A binder for this PqqD family protein from Alphaproteobacteria faced a chemically mixed surface. Aromatic and aliphatic side chains lay among aspartates, across strands, loops and helices, so covering the greasy parts risked taking water away from charged groups. The structures and outcomes described here were all computed, and none was measured at the bench.

The target sequence was: MIFPPETVFTRSPDPLTTEIDGDVVMMDLASSAYFNLDSIGAAIWARLETPTRFEDLCGELHARYDAPLDIIRRDVAALLADMLTHGLVRKEAT

The starting binder was: MPSEEEIEKYLELLGLLKEKNGKSLREYFRGYSGRFREDDDDPFPPRMYEVTKEAFEEIVEEILNK

Structure prediction before any mutation:
């Protein structure tokens, strides 16, 4: 699943989060579910502190990680879709 | 809404885990997760593992009691 490049994402303010050894542990207060984001997911989470365009997020990750941009777009989109489903991030109108 | 007691318990458990070992916490989450199908060792894609409150409490108990 892929988002339009101009789609803007930001963190939801609702989950409680803490960083443990490069990962992020999150609690969704509404569902009492707990999540662990690995180091790359934690980097995405950190970047989304500020509203961020999907294309910019993917470009920044491409500059940091040795993976093809098409793979990055696909995999980041999959994570963001999952986070949207759990209410951990929001899409903003642009 | 979670109760004040639940929030305090969550924060206490996270503090204890920060003292212990963050690396083994990821592995416990993966093992207890109902979501799987990442069978590649590729450092990309990013992974998110979900566990229930009960599973998280079991993870914490195992880490603290060994």

The binder laid its strand alongside target Y34 to D38, rested its helices against the target's strands, and reached the target's helices with a loop. Each design was made from the best sequence so far, the parent sequence, and its mutations were kept only if it improved on that parent.

The first design combined L25->H, F44->R, M48->I and E50->D, and in silico its affinity fell far below the parent's. Binder L25 in helix 2 had touched target I20, and loop residue F44 had sat against target I40, I72 and V76. On the binder strand, M48 and E50 had both met target F35. No reliable pose emerged, so lost hydrophobic packing was only a plausible explanation.

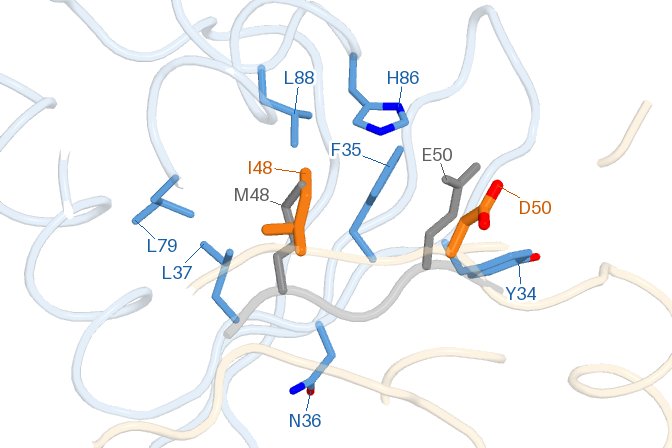
M48->I and E50->D near target F35, L37 and H86, with old side chains gray, new ones orange and target residues blue. These views use one predicted model apiece and draw its polar contacts as dashes; some don't hold up in repeat predictions, and the text doesn't count them.

Relative to the parent sequence, F44->W with E50->D was predicted to disfavor complex formation. The tryptophan kept the phenylalanine's neighbors, reached target L61 and Y65, and hydrogen-bonded to target D75. The shorter binder D50 kept target F35 but lost A33, while binder D42 came close to the like charges of target D23 and D38. Those costs may have outweighed the larger ring's added packing.

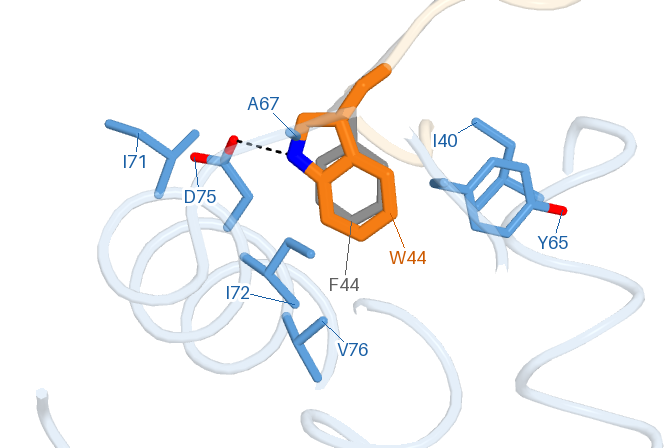
F44->W among target I40, Y65, I72, D75 and V76.

Judged against the parent, I7->V, Y10->A and G22->A conferred improved predicted binding, and all were carried forward. In helix 1, losing the tyrosine removed hydrogen bonds to the backbone of target L16 and M27, leaving alanine against target M27 and L29. However, binder V7, L11 and L14 now settled onto target L16, suggesting that less bulk let the helix seat better. Binder A22, in the following loop, only grazed target I20, as the glycine had.

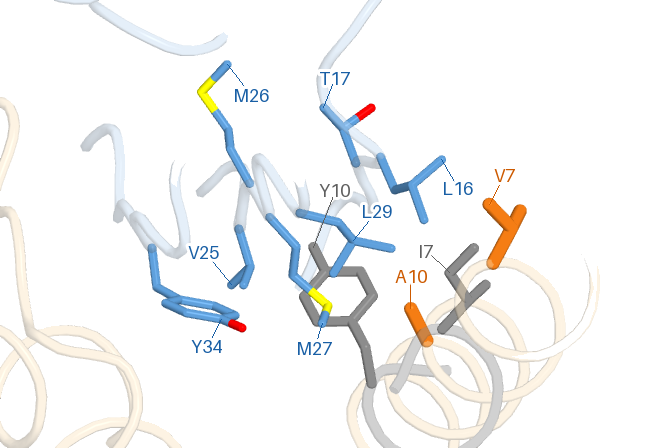
Y10->A and I7->V beside target L16, M27, L29 and Y34.

For A22->M, K23->N and M48->R, the computed verdict was worse binding. Binder M48 had lain among target F35, L37, M83 and L88. Arginine formed a salt bridge with target D82 and a hydrogen bond with H86, but let go of M83 and L88, probably a poor trade in a largely nonpolar pocket. In the binder loop, M22 stayed marginal and N23 barely reached target D21, which the lysine had leaned on.

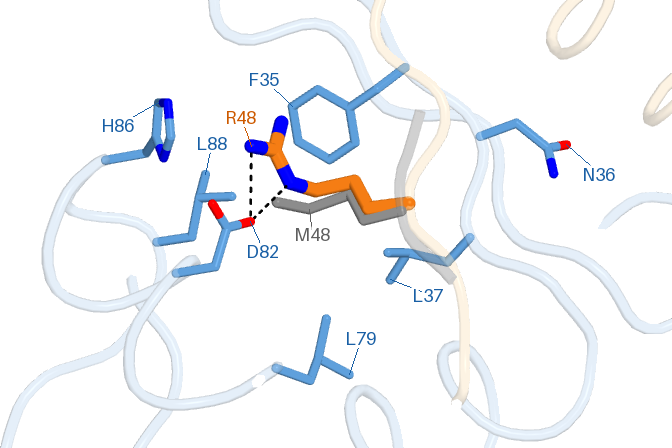
M48->R with target F35, L37, D82, H86 and L88.

Carrying R26->K, K53->P and F56->L, the modelled complex appeared much less stable than the parent's. In helix 2, lysine preserved the salt bridge to target D23 and added a hydrogen bond to the target's D21 backbone. In helix 3, proline gave up the contact with target Y34, and leucine kept Y34 but lost target M27. Thinner packing over these target strands could have been the cost, though no mutation was isolated.

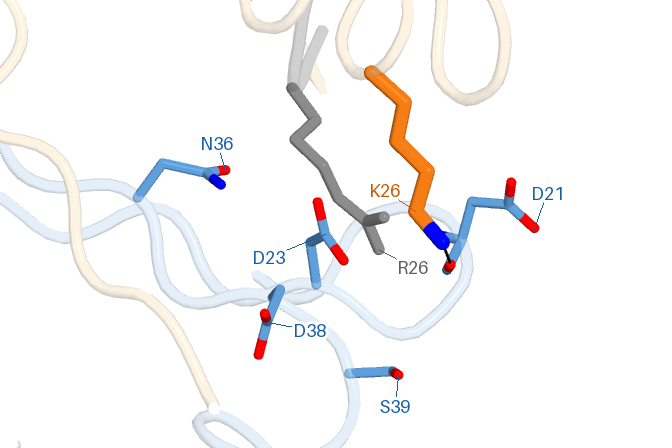
R26->K near target D21, D23 and D38.

Against the target, A10->I, A22->L, F29->Y and E50->Q made for a much worse predicted binder. Binder F29 in helix 2 had spanned target Y34, F35 and N36, whereas tyrosine held only N36, perhaps because its hydroxyl was hard to accommodate. Binder I10 exchanged target L29 for Y34, and binder L14 slipped off target L16 and T17. Binder Q50 kept the glutamate's contacts, and L22 remained peripheral.

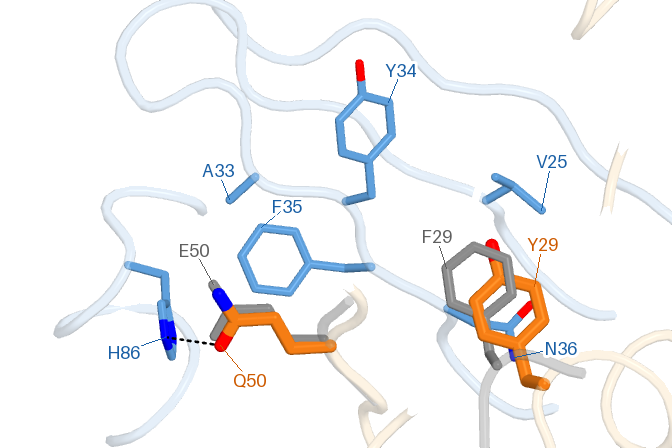
F29->Y and E50->Q with target Y34, F35, N36 and H86.

With L14->M, K23->R, F44->Y and F56->Y, computed affinity dropped steeply from the parent's. Binder M14 in helix 1 lost target T17, binder Y44 lost target Y65, and binder Y56 lost target M27, while the arginine still lay against target D21. Hydroxyls are costly to bury without partners, which may have counted against both new tyrosines.

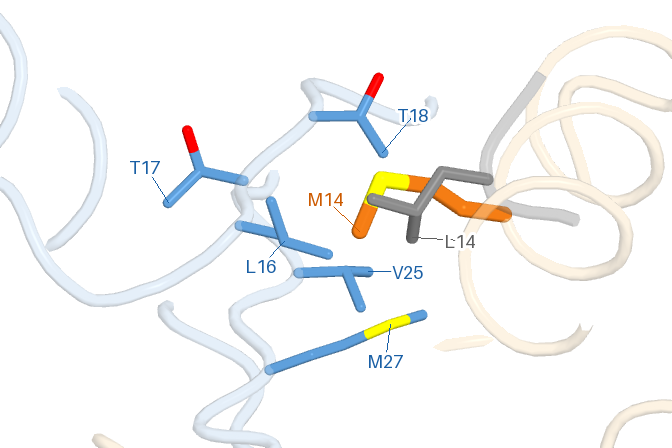
L14->M beside target L16, T17, T18 and M27.

Compared with the parent, M1->P, E6->M, P45->K and K53->P seemed in the model to favor complex formation, and this became the parent sequence. Near the binder's N-terminus, P1 brushed target L29 and M6 brushed target M27 and S32. Binder P53 now rested on target S32 in place of Y34, so proline was tolerable there in this setting. Binder K45 stayed against target D75, where positive charge might have helped, although no salt bridge appeared. Binder L17 and K18 also closed onto target I20.

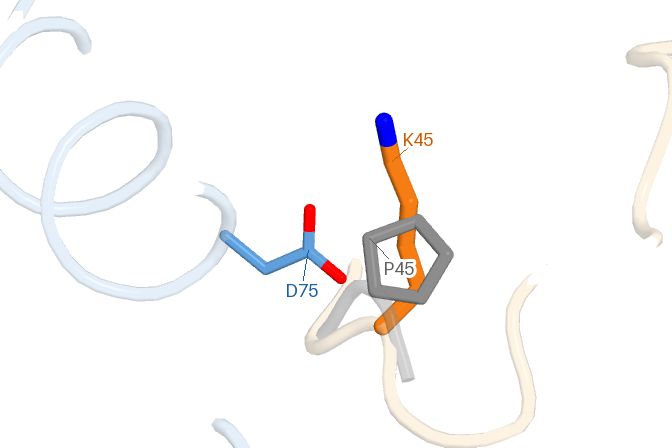
P45->K next to target D75.

Set against that parent, L11->R, K18->Y, L25->H and M48->L conferred greatly diminished predicted binding. Binder L11 had covered target L16, binder K18 and L25 had shared target I20, and the methionine had occupied the pocket by target M83. The complex could not be placed with confidence, so the new contacts were unknown. Replacing two interface leucines with polar residues was one possible cause.

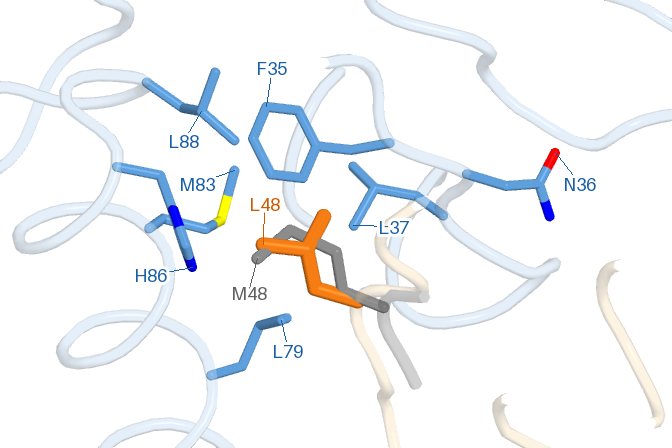
M48->L among target F35, L37, M83 and L88.

The predicted verdict on L14->M, R26->K, F29->V and Y49->R was far weaker binding. In the parent, binder L14 had touched target T18 and V25, binder F29 had covered target Y34 to N36, and binder Y49 had paired its backbone with target N36. Binder R26 had been only loosely engaged. Valine could hardly have replaced the ring's surface, but without a trustworthy pose that remained conjecture.

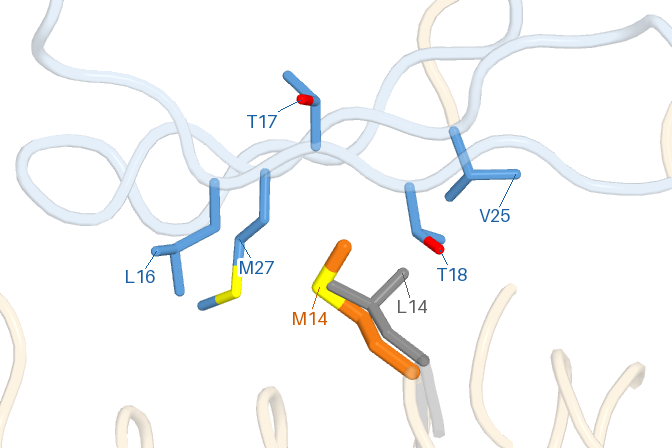
L14->M with target L16, T18, V25 and M27.

With K18->R, L25->H and K45->F in place, the modelled complex looked less stable than the parent's. Binder R18 kept the hydrogen bond to the backbone of target E19 but left I20. The histidine retained target I20 and added hydrogen bonds to target D23 and N36, which may not have repaid the cost of desolvation. Binder F45 put an uncharged ring against target D75, and binder K23 lost its salt bridge to target D21.

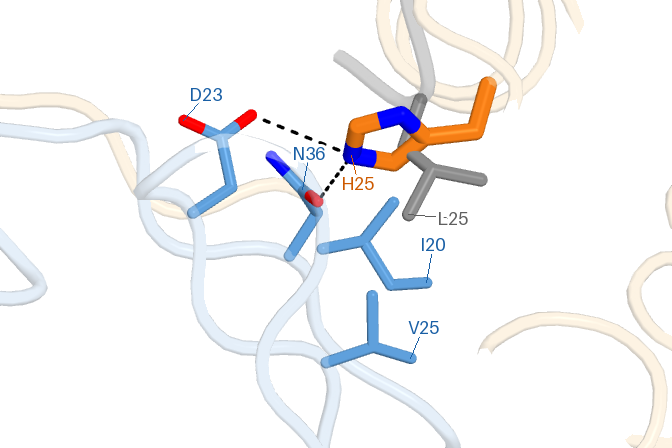
L25->H near target I20, D23, V25 and N36.

Together, L25->F and P53->F made for a far poorer binder in the prediction. Binder F25 extended beyond target I20 to D23, V25 and N36, and binder F53 met target Y34 instead of S32. Binder R26 took over the salt bridge to target D21 from binder K23. The interface looked richer, if anything, and the contacts did not explain the decline.

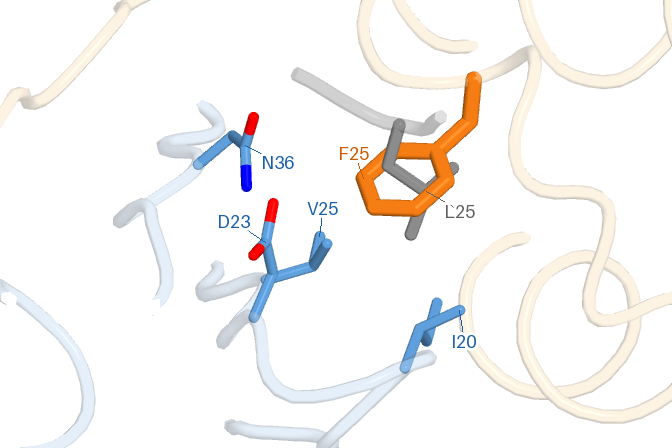
L25->F near target I20, D23, V25 and N36.

In silico, the P2->A and R26->K design improved on the parent's affinity, and both mutations were kept. Alanine in the N-terminal loop still touched target L29 and added a backbone-to-backbone hydrogen bond with it. Unlike proline, it had an amide hydrogen to offer and a freer backbone. Binder K26 only skimmed target D23, N36 and D38, as the arginine had, making the new bond the likelier source of the gain.

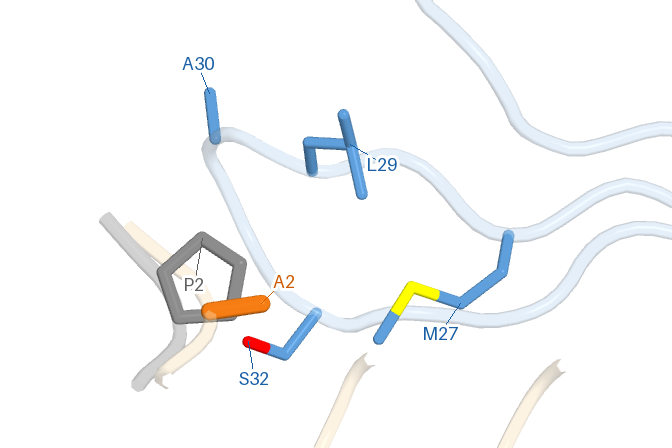
P2->A beside target M27, L29, A30 and S32.

Relative to this parent, N21->Y with P46->R was expected to strongly disfavor complex formation. Binder P46, just before the strand, had nestled against target I40, I44 and L79. Arginine abandoned them for a salt bridge with target D82. In the loop after helix 1, tyrosine lost the asparagine's hydrogen bond to the backbone of target D21. New salt bridges from binder R47 to target D38 and D75 apparently did not compensate.

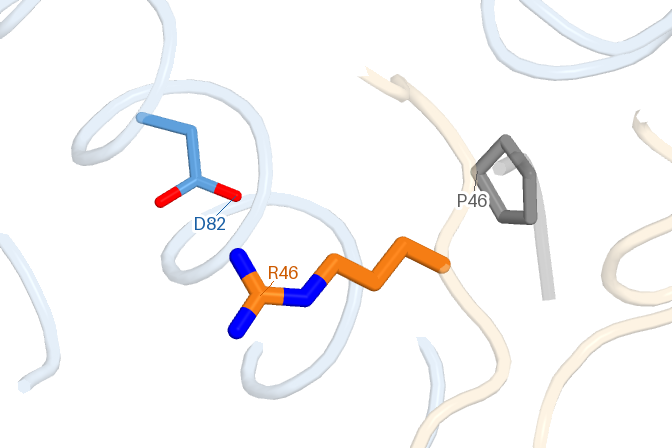
P46->R with target D82, the old binder overlaid on the new pose.

Judged against the parent sequence, P1->K, F29->L, K45->A and F56->R conferred much weaker computed binding. Binder F29 and F56 had both lain against target Y34, with F56 also covering target V25. Binder P1 had made only glancing contacts, and binder K45 had touched target D75. Removing both rings seemed the likeliest problem, but there was no dependable pose to check this against.

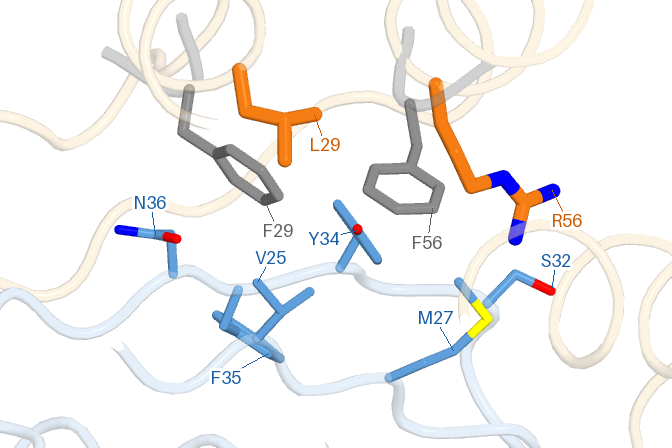
F29->L and F56->R around target V25, Y34, F35 and N36.

For F36->L, M48->I and Y49->R, the modelled verdict was much worse binding. Binder position 36, in a loop, had no consistent contact with either side chain. Binder R49 kept the backbone pairing with target N36 and added another hydrogen bond to it. Isoleucine held target F35 and L37 and gained L79, but lost D82, M83 and L88, suggesting that a short, branched chain lacked methionine's reach. Binder K18, N21 and K23 also lost interactions with target I20 and D21.

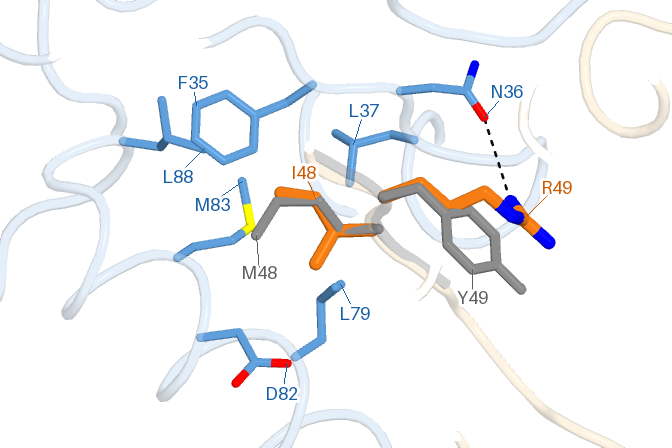
M48->I and Y49->R with target F35, N36, L37, L79 and M83.

The best design overall was the one that added P2->A and R26->K, on top of M1->P, E6->M, I7->V, Y10->A, G22->A, P45->K and K53->P. It was predicted to bind far better than the starting binder, through a confidently modelled interface.

Its sequence was: PASEEMVEKALELLGLLKEKNAKSLKEYFRGYSGRFREDDDDPFKPRMYEVTPEAFEEIVEEILNK

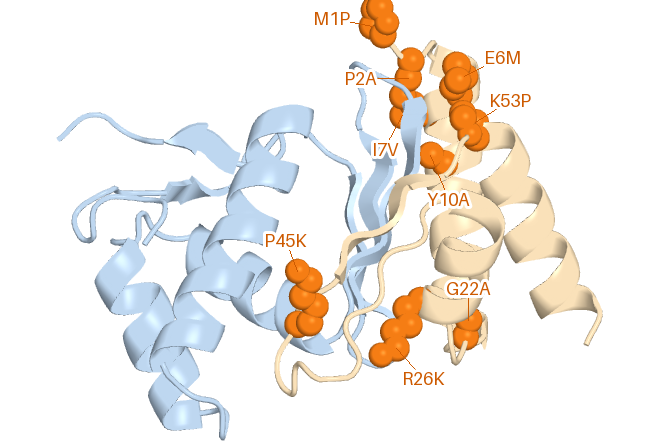
The whole final complex, with the target pale blue, the binder pale orange and side chains that differ from the start as orange spheres.

The predictions favored a binder strand whose R47, Y49 and V51 paired through the backbone with target D38, N36 and Y34, surrounded by closely fitted nonpolar side chains. Binder F44 and P46 covered the target's helical patch around I40, and the long, unbranched binder M48 reached target M83 and L88. Phenylalanines at binder positions 29 and 56 rested on target Y34. Along the binder's first two helices, the favored arrangement was a small residue at 10 and leucines at 11, 14, 17 and 25, over target L16, T18, I20 and V25.

At the edges, the predictions favored polar contacts, with the backbone of binder A2 bonded to target L29, binder K18 to the target's E19 backbone, and binder N21 and K23 engaging target D21. They disfavored designs that put arginine at binder 44, 46, 48 or 56, resized or hydroxylated the interface phenylalanines, or replaced binder L14, L25 or M48. Because mutations always came in groups, these preferences remained inferences, but extra salt bridges and hydrogen bonds repeatedly failed to rescue designs that had given up the nonpolar fit.